# Swapping side chains on a minibinder for a Neisseriaceae cytoplasmic protein

The target, a cytoplasmic protein from Neisseriaceae or possibly one domain of it: MPNRFQVASSSGNKMTNLSTDEALGAAAIAAHQFSFKNKAYLLPPQRCGCFSCLAIFRSTELEEGDFVPEDDGQFTACCPYCGIDSVIGENCGYAITPELLAAMQDYWF

The starting design, a 65-residue helical minibinder: QYKSKHERAAHLFLRELRRLAAKETKSESDIHKMQYALRFLKRYYERNGEVSEEVVYYYRKFFGQ

Computed backbone of the complex, before any changes:
């Protein structure tokens, strides 16, 4: 097994040739990258979602204890409800919808 | 408070990692799930000042080093 992994391409160009269900599936894979080392972009007030427990909440509900340090000094958010590092916020460019979160839950869990 | 929900999350990821590791044939999504589980578990044990030989074993076996 290679020790490098590439999340499926999130290039906007490829998305224009996919069906709606295929686009949602591709988004569910690509959006996962925004659940990692994400404190800086989550600090401004925004809609957030957890793709583990499906909660939708405001980033202002995240407390200092919800962020865990990474090797390079950046921080990753853990869901304030379930504790899993499955939080994404709308400033990543994906709309935080029940449909996206459910597609992510299906793929990642 | 933190240890309780994060400990439960670690149990979830470890159980899933064990199940996926036992599969003879792994899909792309299985590999993605294993990477995700390992990401959480590595950080969890490091933060608790612990080393899980099992997690190190899976990382080395499936993802190198």
């Amino acid at each position: 097994m290679p020790n490098r992994f590439q999340v499926a391409s999130s290039s906007g160009n490829k998305m224009t040739n996919l069906s709606t269900d295929e686009a949602l599936g591709a988004a569910a894979i690509a959006a996962h990258q925004f659940s990692f080392k994400n404190k800086a972009y989550l600090l401004p007030p925004q809609r957030c979602g957890c793709f583990s427990c499906l909660a939708i909440f405001r980033s202002t509900e995240l407390e200092e204890g919800d962020f865990v340090p990474e090797d390079d000094g950046q921080f990753t958010a853990c869901c304030p409800y379930c504790g899993i590092d499955s939080v994404i916020g709308e400033n990543c460019g994906y709309a935080i919808t029940p449909e996206l979160l459910a597609a992510m839950q299906d793929y990642w869990f | 408070q933190y240890k309780s929900k994060h400990e439960r999350a670690a149990h979830l990821f470890l159980r899933e990692l064990r199940r996926l590791a036992a599969k003879e044939t792994k899909s792309e999504s299985d590999i993605h799930k294993m990477q995700y589980a390992l990401r959480f578990l590595k950080r969890y044990y490091e933060r608790n000042g612990e080393v899980s030989e099992e997690v190190v074993y899976y990382y080395r076996k499936f993802f190198g080093q």

Much of the target site is loop, including the stretch from C78 to D85, which the binder's first helix lies against. The binder's second helix runs from the target's aromatic Y107, W108 and F109, past D85, toward V68 and the acidic E70 and D71.

Every structure and binding outcome here is a computational prediction, not a measurement. Each mutant is compared with the reference, the best design up to that point. Swaps always refer to the binder.

## 1. K33E and F63H

What K33E and F63H do, basically, is cut predicted binding sharply. The mutant has no reliable docked arrangement. In the reference, binder K33 rests on target W108, while F63, in the third helix, has no lasting target contact. Glutamate may cover an aromatic ring less well than lysine's long chain, though F63H could also disturb the binder's fold.

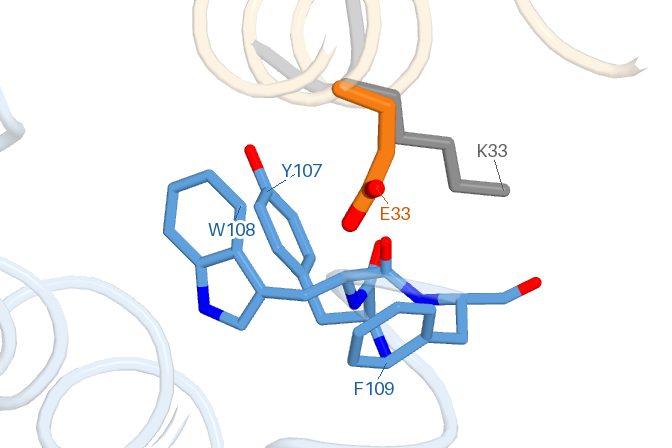
K33E, overlaid on the reference pose, near target Y107, W108 and F109, with the old side chain gray, the new one orange and target residues blue. In every panel, a dashed line is a polar contact in that particular model; the description keeps to bonds found in a majority of the models.

## 2. H32D and Y36F

Next come H32D and Y36F, and modelled binding worsens greatly. Binder H32 hydrogen-bonds to target Y107 and touches W108. Binder Y36 nestles among target H32, F51, W108 and F109 and hydrogen-bonds to the D85 backbone. The swaps remove the histidine's ring and the tyrosine's hydroxyl, and either loss could explain why the mutant cannot be placed with confidence.

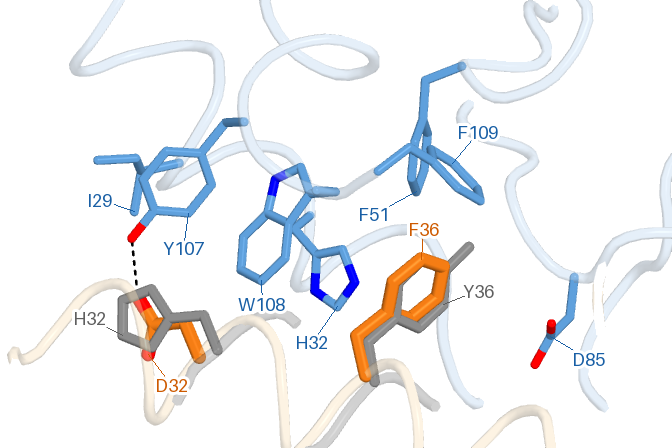
H32D and Y36F near target H32, F51, D85, Y107, W108 and F109.

## 3. S29K and K33M

Relative to the reference, S29K with K33M is predicted to bind far worse. Binder S29 and K33 lie against target Y107 and W108, respectively. Methionine keeps a long chain but drops the charge, while lysine adds length and charge at 29. With the mutant's position uncertain, contacts cannot say which matters.

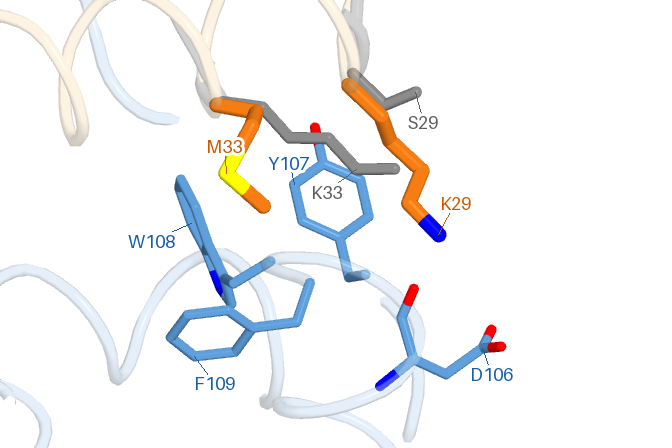
S29K and K33M, overlaid on the reference pose, beside target D106 through F109.

## 4. R39Q and R47L

R39Q and R47L together bring a large drop in predicted binding. Binder R39 forms a salt bridge with target D85 and hydrogen-bonds to S35 and the D85 backbone. Glutamine loses all of this, keeping only the contact with target F36. At binder position 47, leucine touches target P69 where arginine touched V68. The lost polar network looks like the bigger cost, though the swaps are not tested separately.

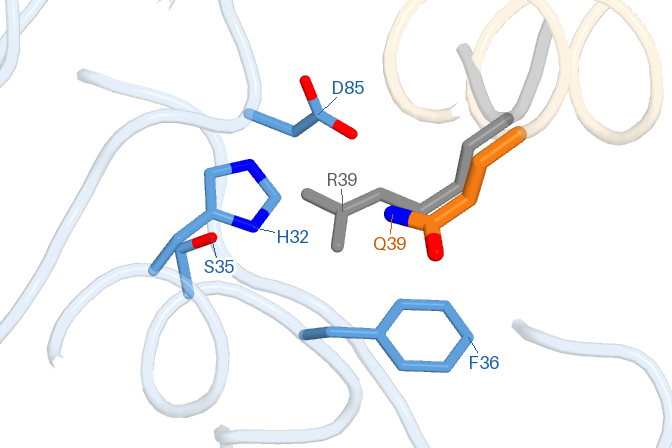
R39Q with target H32, S35, F36 and D85.

## 5. K5V and F13L

For K5V and F13L, the prediction is much weaker binding, with no dependable pose. Binder K5 pairs with target D66 and hydrogen-bonds to the P80 backbone, which valine's side chain cannot do. Binder F13 covers target I84 and F109, and leucine offers less surface. The first helix may be losing both polar and hydrophobic support.

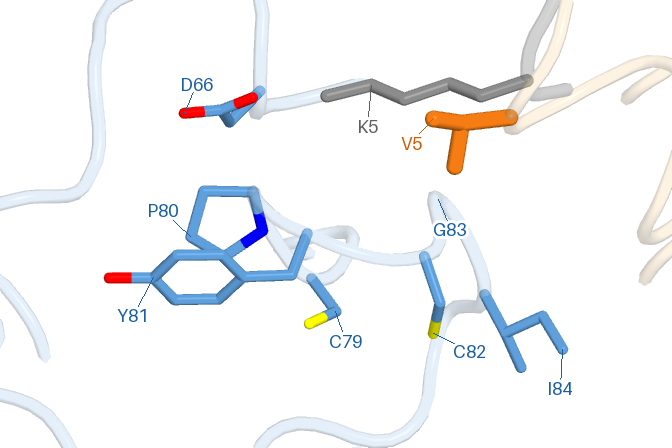
K5V, overlaid on the reference pose, by target D66 and the C79 to I84 loop.

## 6. K5E and R47K

Against the reference, K5E with R47K is expected to bind far worse. No convincing complex emerges. Trading binder R47 for lysine beside target V68 is chemically mild. K5E, however, puts a negative charge where lysine met target D66 and the P80 backbone, so it is the likelier cause.

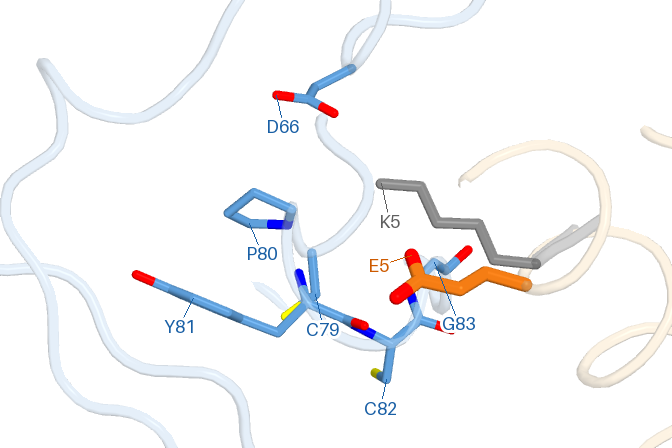
K5E, overlaid on the reference pose, by target D66 and C79 through G83.

## 7. H6R and S29Q

What H6R and S29Q do is raise predicted binding greatly. Binder H6 touched target C78 and hydrogen-bonded to the G83 backbone, whereas arginine reaches to V68. At binder position 29, glutamine keeps serine's contact with target Y107 and adds a hydrogen bond to its backbone. Extra reach may help at either position. Both swaps go into the new reference.

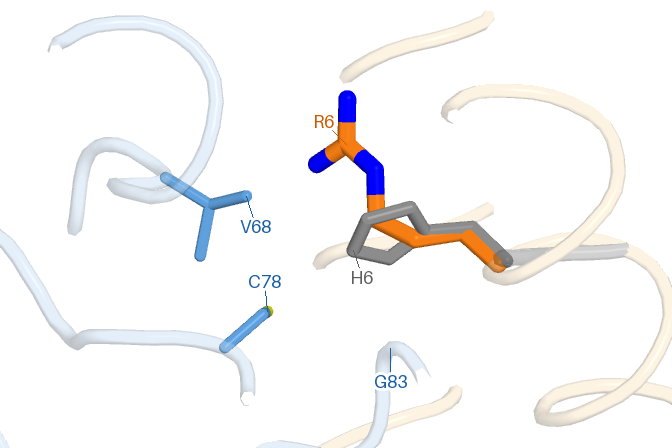
H6R with target V68, C78 and G83.

## 8. K5R and R15K

With K5R and R15K, modelled binding falls steeply and the docking becomes unreliable. In this reference, binder K5 hydrogen-bonds to the target's P80 backbone and leans on Y81 and C82, while binder R15 has no persistent contact. Both swaps preserve charge, so perhaps arginine's broad tip fits this loop less well than lysine's compact one.

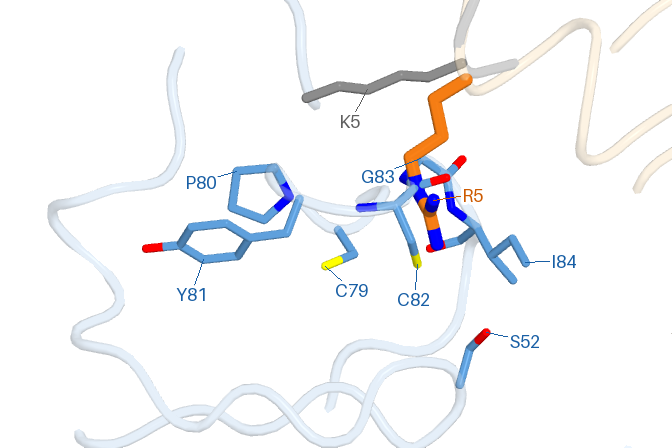
K5R, overlaid on the reference pose, near target S52 and C79 through I84.

## 9. K33L and Y36L

Compared with the reference, K33L with Y36L is expected to bind much more weakly, and its placement is unresolved. Binder K33 now lies across target W108 and F109, next to binder Y36 in its aromatic pocket. Leucine is hydrophobic, but it lacks lysine's reach and tyrosine's ring and hydroxyl. Greasiness alone seems insufficient here.

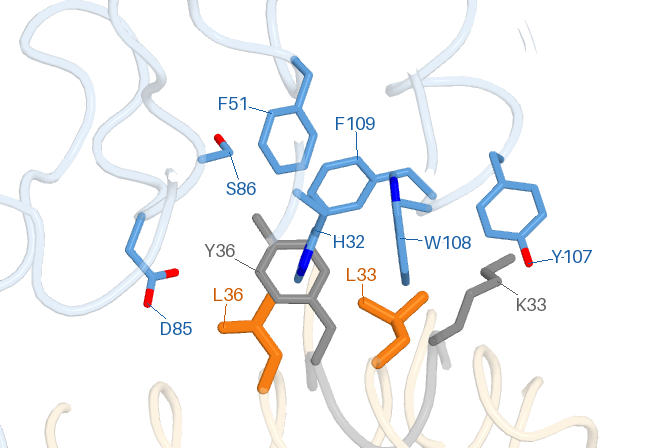
K33L and Y36L near target H32, F51, D85, W108 and F109.

## 10. H32W and K33L

H32W and K33L take a heavy toll on predicted binding, leaving no trustworthy pose. Binder H32 and K33 together cover target Y107, W108 and F109. Tryptophan may be too bulky to reproduce histidine's hydrogen bond to Y107, but K33L, shared with the previous mutant, could be responsible instead.

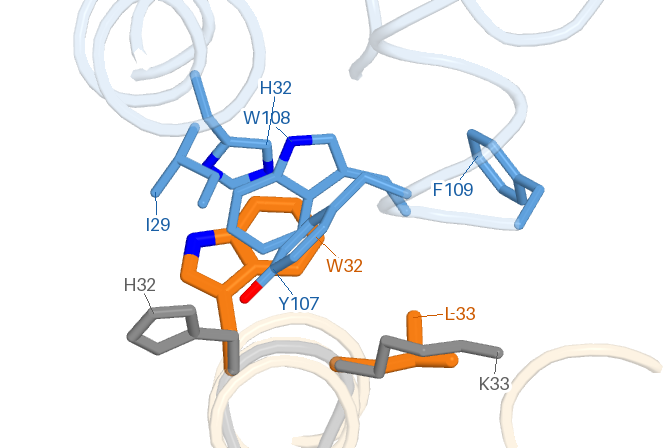
H32W and K33L, overlaid on the reference pose, near target I29, H32 and Y107 through F109.

## 11. H32I and Y36V

The pair here is H32I and Y36V, and computed binding deteriorates badly. The mutant finds no clear seat on the target. Neither new side chain can supply the hydrogen bonds to target Y107 and D85, and valine would fill little of the aromatic pocket. Both also branch near the backbone, which tends to suit helices poorly.

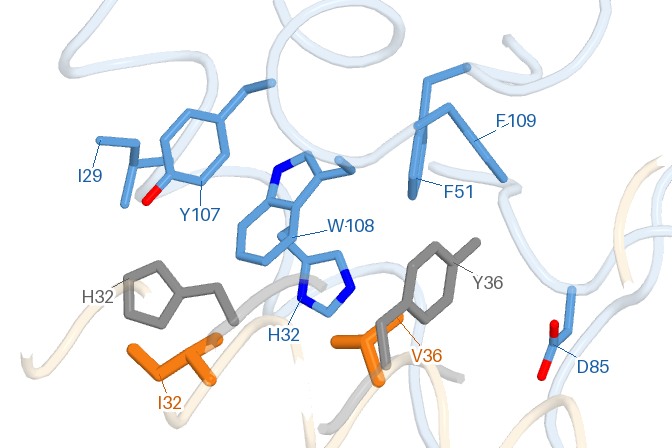
H32I and Y36V near target I29, H32, F51, D85 and Y107 through F109.

## 12. E28R and E46R

Relative to the reference, E28R with E46R is predicted to bind better. Binder position 28 only grazes target Y107, before and after. Binder E46, however, sat close to the like charge of target D71. Arginine removes that repulsion, lies along target E70 and D71, and hydrogen-bonds to the P69 backbone. This is the more plausible source of the gain, and both swaps are kept.

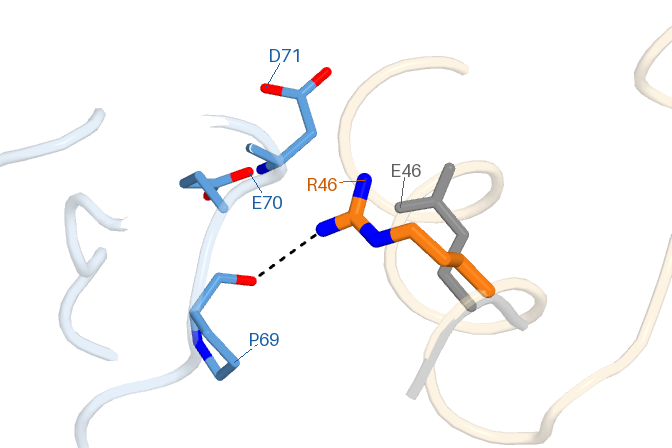
E46R with target P69, E70 and D71.

## 13. R28A and Q29N

The effect of R28A and Q29N is a severe loss of predicted binding, without a credible pose. Binder R28 hardly meets the target, whereas Q29 hydrogen-bonds to the target's Y107 backbone. Asparagine offers the same amide on a chain one carbon shorter and may fall short, although R28A could contribute too.

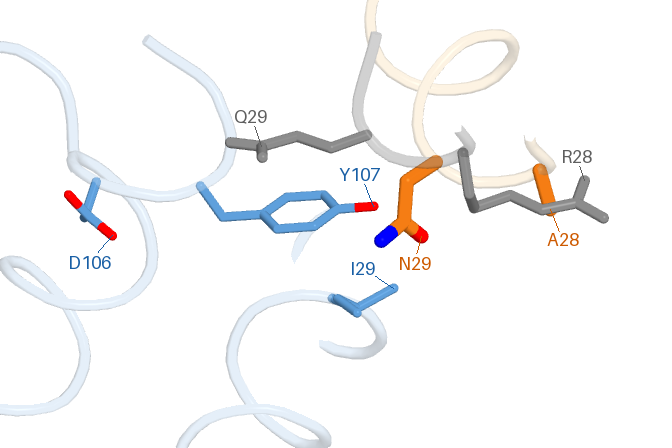
R28A and Q29N near target I29, D106 and Y107.

## 14. K42R and R47L

With K42R and R47L, modelled binding improves. Binder K42 only brushed target D71, and arginine makes no lasting contact. Binder L47 rests on target V68 and P69, just as R47 did. Leucine suits these nonpolar neighbors, but the contacts do not explain the gain.

Both swaps join the reference. R47L also appeared in mutant 4, which adds to the suspicion that R39Q caused that drop.

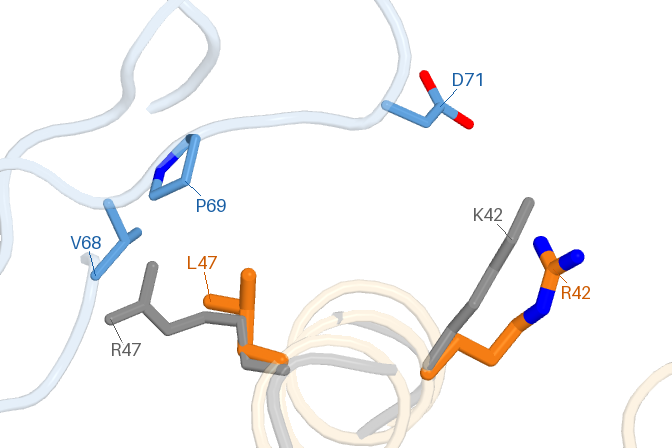
K42R and R47L near target V68, P69 and D71.

## 15. Y36H and R43I

Next to the reference, Y36H with R43I is expected to bind worse. Binder H36 stays in the pocket and hydrogen-bonds to target H32 and D85, but loses touch with W108. Binder I43 keeps arginine's packing on target V68 and D85, without its salt bridges to E70 and D85.

Elsewhere, binder K33 leaves target F109, and binder K5 and R6 change backbone partners. The new hydrogen bonds apparently do not make up for the lost packing and charge pairing.

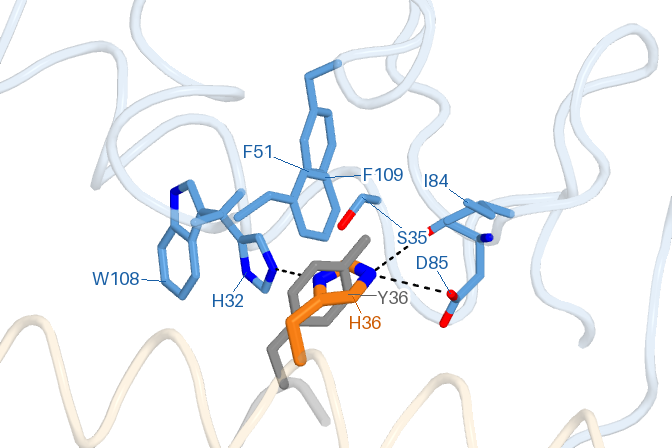
Y36H with target H32, S35, F51, D85, W108 and F109.

## 16. K5E and R39E

K5E and R39E reduce predicted binding drastically, and no well-defined complex remains. Glutamate cannot donate binder K5's hydrogen bond to the target's P80 backbone. At binder position 39, it would set a negative charge against target D85, arginine's salt-bridge partner. Either change could be costly.

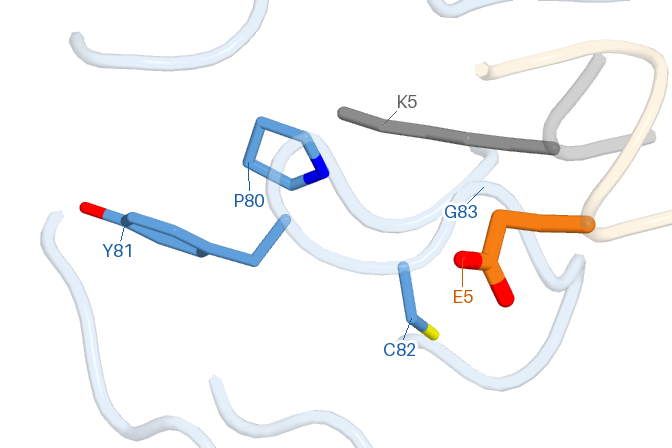
K5E by target P80, Y81, C82 and G83.

## 17. F40R and R43Y

Here the swaps are F40R and R43Y, and computed binding worsens greatly. Binder F40 only skimmed the target's G83 to D85 stretch, and arginine now touches I84. Binder Y43 packs on target V68, E70 and D85 and hydrogen-bonds to E70, but forfeits arginine's salt bridges.

Binder R46 gains a salt bridge with target D71, while binder L47 comes away from V68 and P69. As in mutant 15, losing the charge at 43 is a plausible cause, though F40R may share the blame.

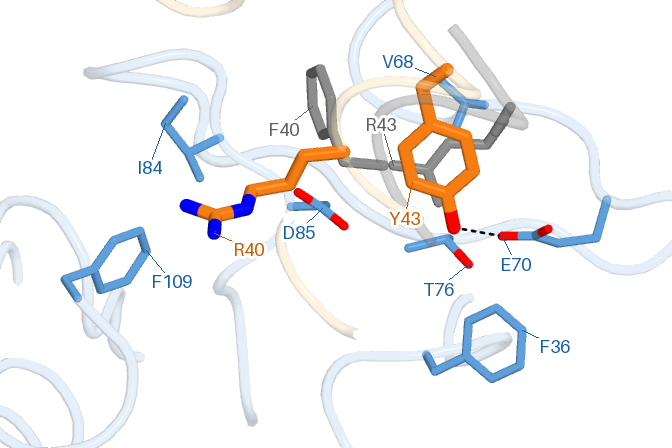
F40R and R43Y near target V68, E70, I84 and D85.

## What this target wants

The best design overall is mutant 14: QYKSKRERAAHLFLRELRRLAAKETKSRQDIHKMQYALRFLRRYYRLNGEVSEEVVYYYRKFFGQ

It carries H6R, E28R, S29Q, K42R, E46R and R47L. It is predicted to bind far better than the start, with a confidently modelled interface.

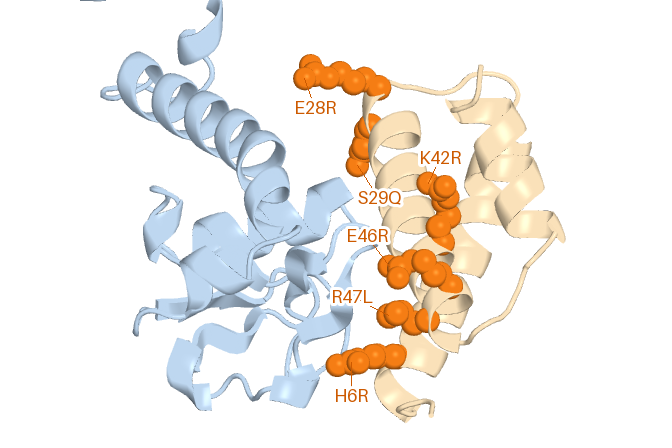
The whole final complex, with the target pale blue, the binder pale orange and side chains that differ from the start as orange spheres.

Because the swaps came in pairs, preferences at single positions are inferences. On the binder's first helix, the predictions favor lysine at 5 for the target's P80 backbone, and arginine at 6, which ends up hydrogen-bonding to the G65 backbone and touching C78. Binder A9 and F13 provide nonpolar cover for target I84.

At the target's aromatic patch, they favor a binder with glutamine at 29 and histidine at 32 to hydrogen-bond to Y107, and lysine at 33 across W108 and F109. Tyrosine at 36 both fills the pocket and reaches the D85 backbone.

Facing the target's acidic D85, E70 and D71, the predictions favor arginines at binder positions 39, 43 and 46, with leucine at 47 fitting against V68 and P69. Binder positions 28 and 42 contribute little direct contact.

The changes to avoid, on this evidence, are acids at binder positions 5, 39 and 46, loss of the positive charge at 39 or 43, and aliphatic stand-ins at 32, 33 and 36. Even close substitutes deserve caution, since K5R, Q29N and Y36F each appear in a mutant predicted to bind far worse.